A lysine on a loop just beyond a helix is the landmark of this site on a PIN domain-containing protein from Cyanophyceae. It offers an antibody Fv both a charged tip and a long hydrocarbon stem. All structures and binding outcomes described here come from prediction, and none has been measured.

The target sequence is: MLDTHTFIWYSEGLPNLPNPIRIAIEDADQAYVSIVSLWEIAIKVSLGKLALQADYTTLESGLLSARLTLLPISFDDTVGVISLPSHHRDPFDRILVAQAINLNCPLVSRDSILDAYPVQRSWV

The starting Fv is: VH: EVQLVQSGAEVKKPGSSVKVSCKASGGSFYNYSISWVRQAPGQGLEWMGGIAPTTGKTNYAQKFQGRVTITADESTSTAYMELSSLRSEDTAVYYCAREDSYEDVIDSWGQGTLVTVSS VL: NFMLTQPHSVSESPGKTVTISCTRSSGSIGSSDVYWYQQRPGSAPTTVIYRNDERLSGVPDRFSGSIDSSSNSASLTISGLKTEDEADYYCQSWSWSTFEDVFGGGTKLTVL

Computed backbone of the complex, before any changes:
Amino acid sequence: MLDTHTFIWYSEGLPNLPNPIRIAIEDADQAYVSIVSLWEIAIKVSLGKLALQADYTTLESGLLSARLTLLPISFDDTVGVISLPSHHRDPFDRILVAQAINLNCPLVSRDSILDAYPVQRSWV
Amino acid sequence: EVQLVQSGAEVKKPGSSVKVSCKASGGSFYNYSISWVRQAPGQGLEWMGGIAPTTGKTNYAQKFQGRVTITADESTSTAYMELSSLRSEDTAVYYCAREDSYEDVIDSWGQGTLVTVSS
Amino acid sequence: NFMLTQPHSVSESPGKTVTISCTRSSGSIGSSDVYWYQQRPGSAPTTVIYRNDERLSGVPDRFSGSIDSSSNSASLTISGLKTEDEADYYCQSWSWSTFEDVFGGGTKLTVL
């Protein structure tokens, strides 16, 4: 599962994403993006905090064309947030961590602060 | 390297307006936003608002809502901050700052523009 | 909205380690990333730490950032203190309730 920054870097072809990570995403049998990441992006775009090269309205078709699977939030994901340790309280990151745990998949993220959670973080 | 060059110092009377410019050069235009931050003499930093130049989307601090207007001209890589109904407490150095939207980091600050409001 | 409280001033000798605190008044410090800026007298601010603990390119590795959830605070730590580190330091975080950047009051670091 990609975190929000990883998804942005991947979808826009940015050098911020190391080539080994890009290849690993492309070669994976299943690669996920959460609707929570799209929601975070929408908020930042609406506030002038994030400028995408692509139009926001094209992100869904773009991720599907890249063979990424878009995940909804389940109730079990929100339950999972309750039991997470209080190391990092960014609500977007916490729900992404809970989703990755519930799916038993790695979370692809450069953010090493996530190592404090019971999630497998994948980077380099 | 990205450089932000701001317009020169200004002396203004109470009740007037000021418009400060901030020209960016170098770096990627598609991946940043511009913020405006002021600092009164001997005081700390205060965020005023920001803009994404490619979309024209703006966000203003509530304290300045109704008095501040932030604009951008993408073709010249220039942002503008206009503050109206000036008071003596608006005397400050006004900084522009460029945020790399992909890394969520301010990577460049302008040199600052002193605005003095006096009768 | 919340405030970020910093000590007004700190001082330490060259070669020593100093820690500057940034305490959030309401809501969790972890709700948003914390940033640190250095401002030398008469100069514009410069970014030192972004996203809690990442150094901007060109910043010496003796600068580090951290978050402490138990004290609801962030910290900037400067080891191997040099006279050139004498500056004002500001923390900053984002408010999800007001959609604004919030700065701490600033800390004057003196290197004796």

Antibody residues are marked HC (heavy chain) or LC (light chain), and target residues carry no prefix. Numbering runs sequentially along each chain rather than following an antibody scheme.

In the starting model the lysine, K49, forms salt bridges with HC E99 and LC D101, while nearby L47 lies against HC N59, LC W94 and LC F99. CDR-H3 also reaches W9, K44 and R110. Each mutant is built on the current lead and compared with it.

With LC F99G, in CDR-L3, predicted affinity increases. The phenylalanine rested on L47, whereas the glycine hydrogen bonds to K49 through its backbone. Other packing on L47 and the HC E99 salt bridge are lost, while HC S101 meets A51. Removing the ring probably lets the loop settle differently around the lysine. This mutant becomes the current lead.

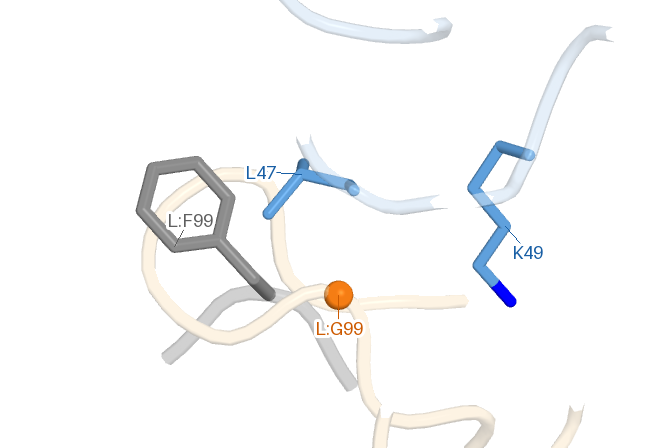
LC F99G is shown beside L47 and K49, with the old side chain gray, the new residue orange and target residues blue. These views use one predicted model apiece and draw its polar contacts as dashes; the text goes by what most predictions agree on, which may be fewer bonds.

HC N31K + LC G99F ranks lower. In CDR-H1, the asparagine grazed A51, and the lysine finds no lasting partner. The restored phenylalanine returns to L47 at the expense of the backbone bond to K49. This fits a preference for glycine, although the lysine may share the blame.

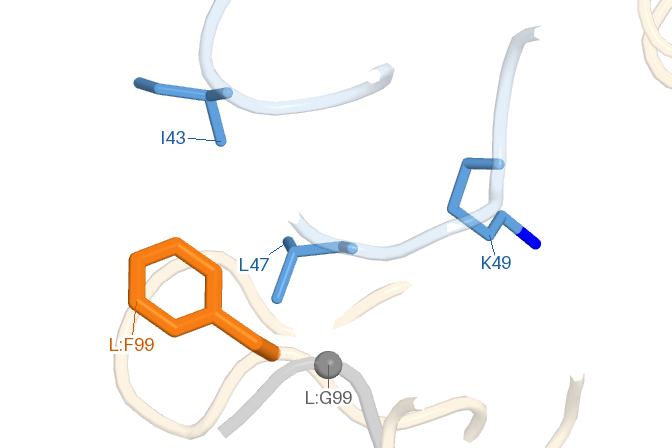
LC G99F is shown with I43, L47 and K49.

HC S101V + HC Y102P + LC L56F is predicted to be damaging. In CDR-H3, valine keeps serine's packing on L50 and A51 but has no hydroxyl to bond to the A51 backbone. Proline retains the backbone bond to W9 and contact with L14, giving up tyrosine's reach to I8, E12 and Q53. HC D104 also lets go of H5 and K44, while LC position 56, in CDR-L2, stays off the target. The lost polar contacts are a plausible cause.

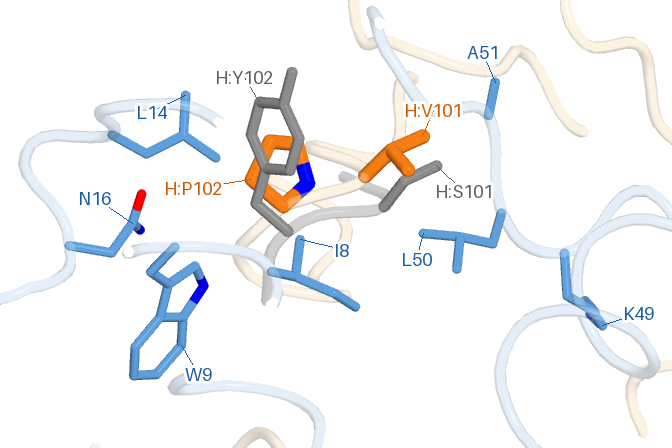
HC S101V + HC Y102P appears among target residues including I8, W9, L14, L50 and A51.

LC D53Y, in CDR-L2, leaves predicted binding essentially unchanged. An aspartate close to the like-charged D111 gives way to a ring lying on I113. The exchange looks favorable chemically but brings no clear gain, and it is not adopted here.

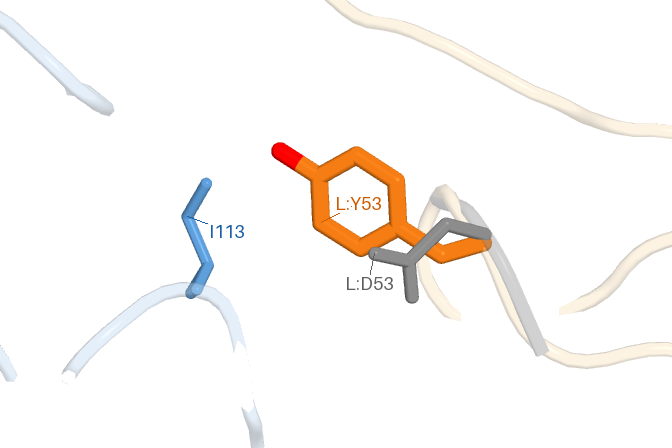
LC D53Y is shown next to I113.

HC S33D + LC S31V + LC Y50V scores far below the current lead. The original residues only skim the target: HC S33 (CDR-H1) at G48, LC S31 (CDR-L1) at R89 through P91, and framework LC Y50 at R110. The mutant cannot be placed reliably on the target, so its contacts offer no explanation.

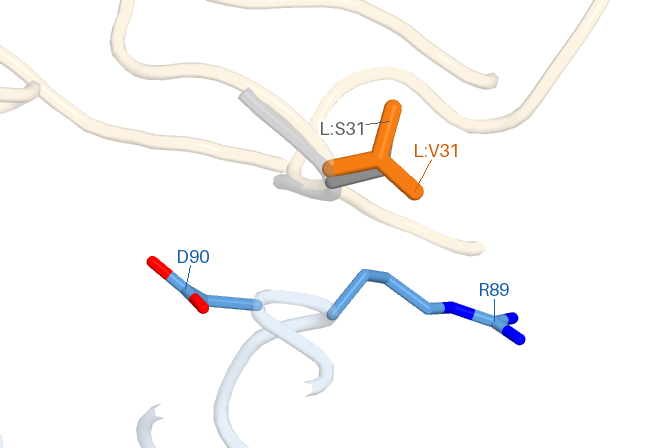
LC S31V is drawn with R89 and D90.

For LC G99F + LC D101E, both in CDR-L3, predicted affinity decreases. Glutamate preserves aspartate's salt bridge to K49, while phenylalanine again trades the backbone bond for packing on L47. LC R51 also loses its hydrogen bond to H5. The ring has now ranked below glycine in several settings, which suggests that it suits this loop poorly.

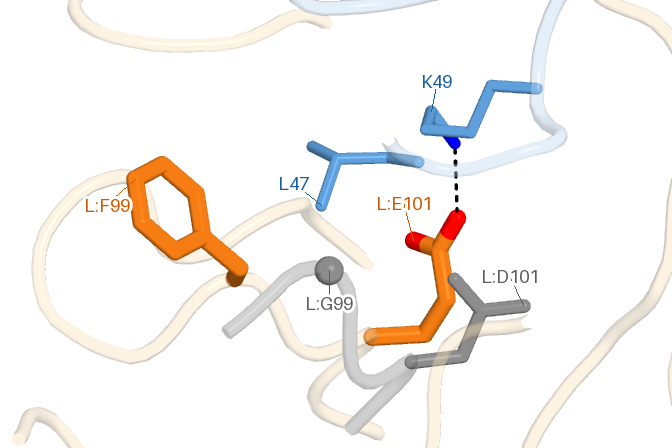
LC G99F + LC D101E is shown beside L47 and K49.

LC S28N, in CDR-L1, is predicted to be tolerated, without benefit. Either small polar side chain lies against R89, and LC W96 picks up a contact with E40. The current lead stands.

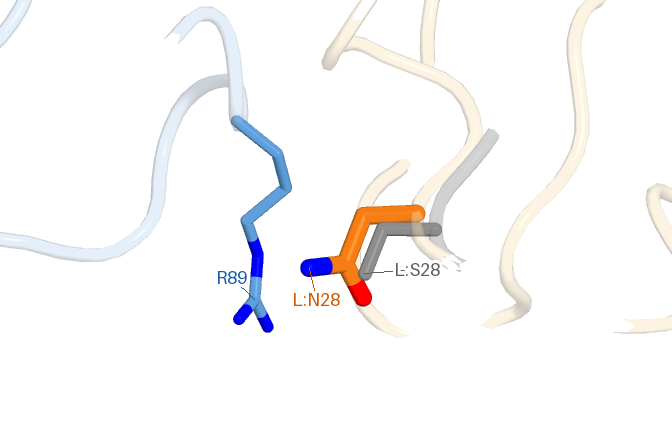
LC S28N appears next to R89.

HC Y102P + HC D104E + LC D53Y ranks higher. Proline again keeps the contacts with W9 and L14, and the light-chain tyrosine meets I113. In CDR-H3, glutamate retains aspartate's hydrogen bond to H5 and salt bridge to K44, and adds packing against K44. Its extra methylene may preserve links that aspartate lost in the earlier proline mutant, but it is not tested alone, so the gain belongs to the combination. Elsewhere, HC N59 bonds to the L47 backbone and LC G30 loses its backbone bond to D90. All three replacements are carried forward.

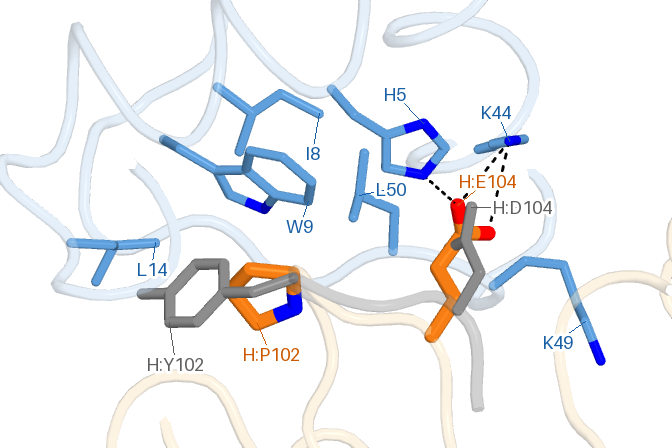
HC Y102P + HC D104E is shown among target residues including H5, W9, L14 and K44.

HC F29S + HC E99R is predicted to be advantageous. HC position 29, in CDR-H1, has no stable target contact before or after. In CDR-H3, the glutamate was by now only brushing K49, whereas arginine packs against it, and the LC G99 backbone bond to K49, which had faded, returns. Despite their like charges, arginine and lysine can associate through their long stems. That may help here, though an indirect effect of the serine cannot be excluded. Both replacements enter the current lead.

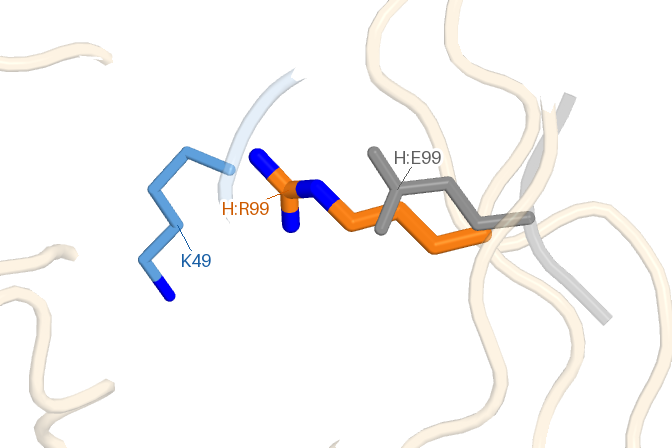
HC E99R is drawn beside K49.

The reversion LC Y53D scores about level with the current lead. Tyrosine's hydrogen bond to D111 and its packing on D111 and I113 disappear, leaving two carboxylates close together. As before, the choice between these residues seems to matter little, and tyrosine stays.

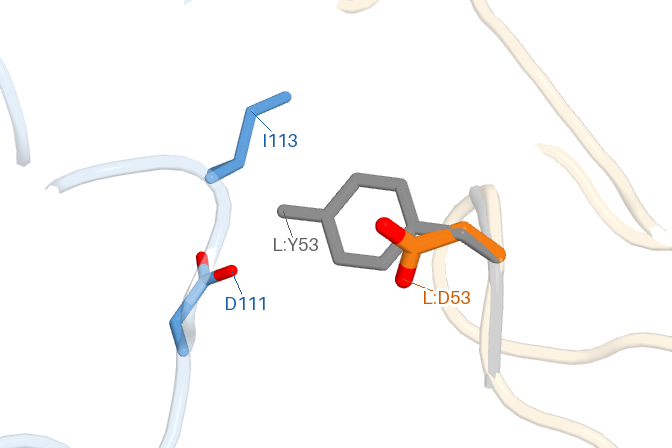
LC Y53D is shown with D111 and I113.

With HC Y30F + HC P102A + LC Y50F, predicted binding is about unchanged. HC position 30, in CDR-H1, releases L14 and Q53, and LC position 50 loses its faint contact with R110. Alanine gives up L14 but keeps the backbone bond to W9. The lost packing appears dispensable in this combination, but with no gain the mutant is set aside.

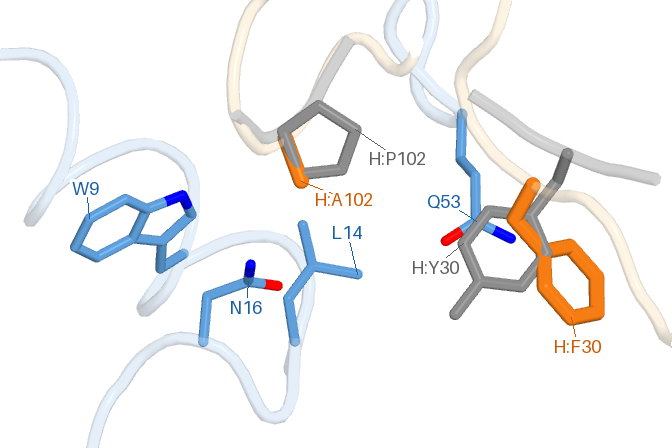
HC Y30F + HC P102A appears with W9, L14, N16 and Q53.

HC N31S + HC S101T + LC Y53K scores below the current lead. Serine exchanges asparagine's packing on Q53 for contact with A51 and L52 and bonds to the backbone of L52 and Q53. Threonine keeps the A51 bond and adds L50, and lysine replaces the hydrogen bond to D111 with a salt bridge. These local gains do not explain the result. Losses elsewhere, of HC K57 with the S46 backbone and LC S28 with R89, may outweigh them.

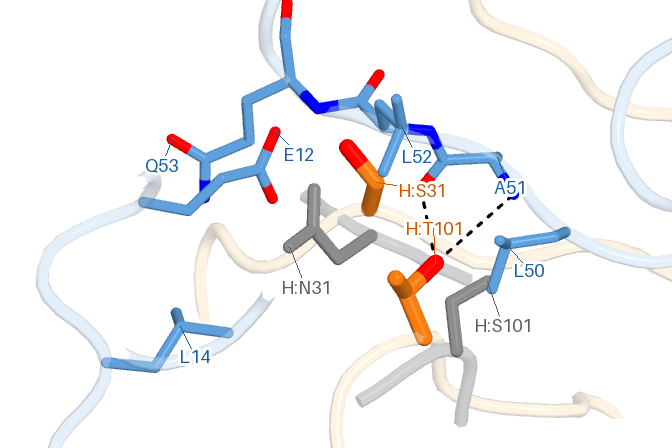
HC N31S + HC S101T is shown with target residues including L50, A51, L52 and Q53.

For LC S31D + LC R51Q + LC W94Y, which spans all three light-chain CDRs, predicted affinity decreases sharply. Glutamine scarcely reaches H5, where arginine was packed, and tyrosine only skims K44 and K49, which tryptophan covered. Aspartate, like the serine before it, makes little contact, but it brings a negative charge near D90. Lost packing and repulsion are both plausible causes and cannot be separated.

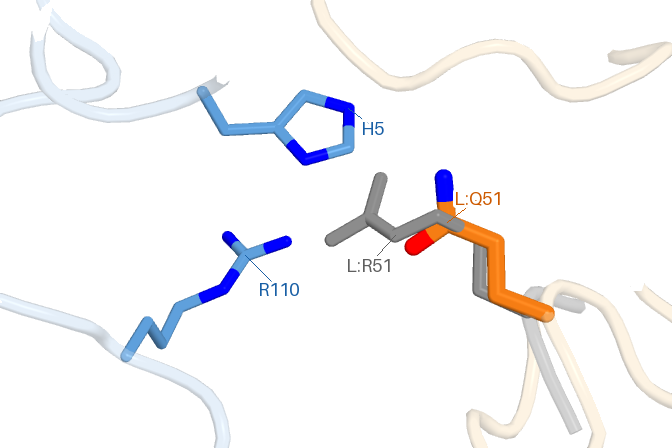
LC R51Q is drawn with H5 and R110.

LC S31H ranks alongside the current lead. Histidine rests on P91, which serine only grazed. There is apparently room for a larger side chain at this point in CDR-L1 but little reward, and serine is retained.

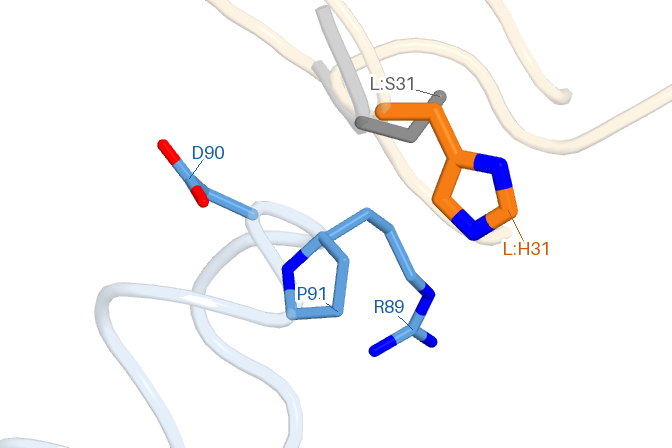
LC S31H is shown beside R89, D90 and P91.

With HC P102G + LC G30L, predicted binding is reduced. Glycine keeps the backbone bond to W9 but loses L14. In CDR-L1, leucine turns a glancing contact with R89 into packing, while LC S28 loses its own hold there. The earlier alanine mutant lost L14 without penalty, so added flexibility in CDR-H3 or disturbance of CDR-L1 is a likelier cause.

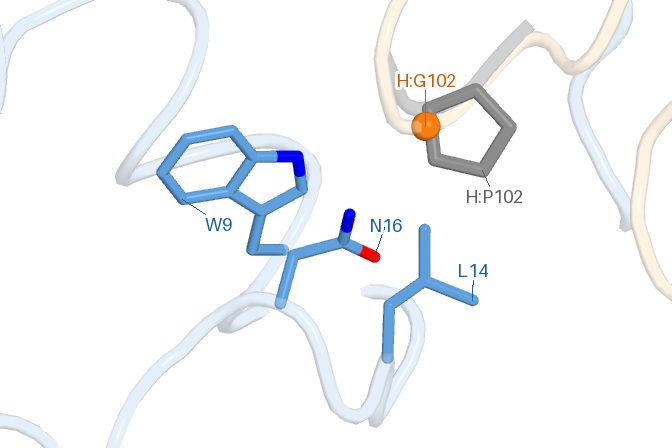
HC P102G appears with W9, L14 and N16.

The best design overall carries HC F29S + HC E99R + HC Y102P + HC D104E + LC D53Y + LC F99G. It ranks far above the starting Fv, and its interface is predicted with confidence.

Its sequence is: VH: EVQLVQSGAEVKKPGSSVKVSCKASGGSSYNYSISWVRQAPGQGLEWMGGIAPTTGKTNYAQKFQGRVTITADESTSTAYMELSSLRSEDTAVYYCARRDSPEEVIDSWGQGTLVTVSS VL: NFMLTQPHSVSESPGKTVTISCTRSSGSIGSSDVYWYQQRPGSAPTTVIYRNYERLSGVPDRFSGSIDSSSNSASLTISGLKTEDEADYYCQSWSWSTGEDVFGGGTKLTVL

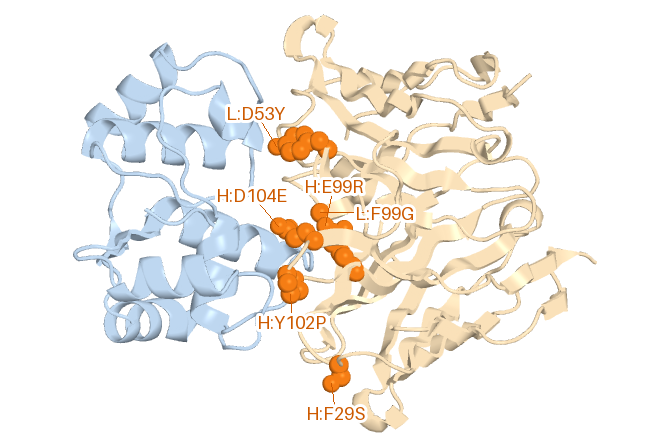
The whole final complex is shown with the target pale blue, the binder pale orange and side chains that differ from the start as orange spheres.

The predictions favor a binder that surrounds K49 and K44. Glycine at LC position 99, the only gain traced to a single replacement, offers K49 a backbone hydrogen bond, and an acid at LC position 101 pairs with its charge. HC R99 lies against K49, LC W94 covers both lysines, and LC W96 spans I43, K44 and F92. In CDR-H3, the favored arrangement has a hydroxyl at HC position 101 for the A51 backbone, a backbone bond from HC position 102 to W9, an acid at HC position 103 for R110, and glutamate at HC position 104 for H5 and K44. HC K57 and HC N59 add bonds to the backbone of S46 and L47.

There is some latitude at LC positions 28, 31 and 53. The predictions disfavor phenylalanine at LC position 99, as well as combinations that shrink LC R51 and LC W94 while placing an acid near D90, loosen HC position 102 while enlarging LC G30, or replace the lightly contacting HC S33, LC S31 and LC Y50 together. A new local contact is worth judging by what the rest of the modelled interface keeps.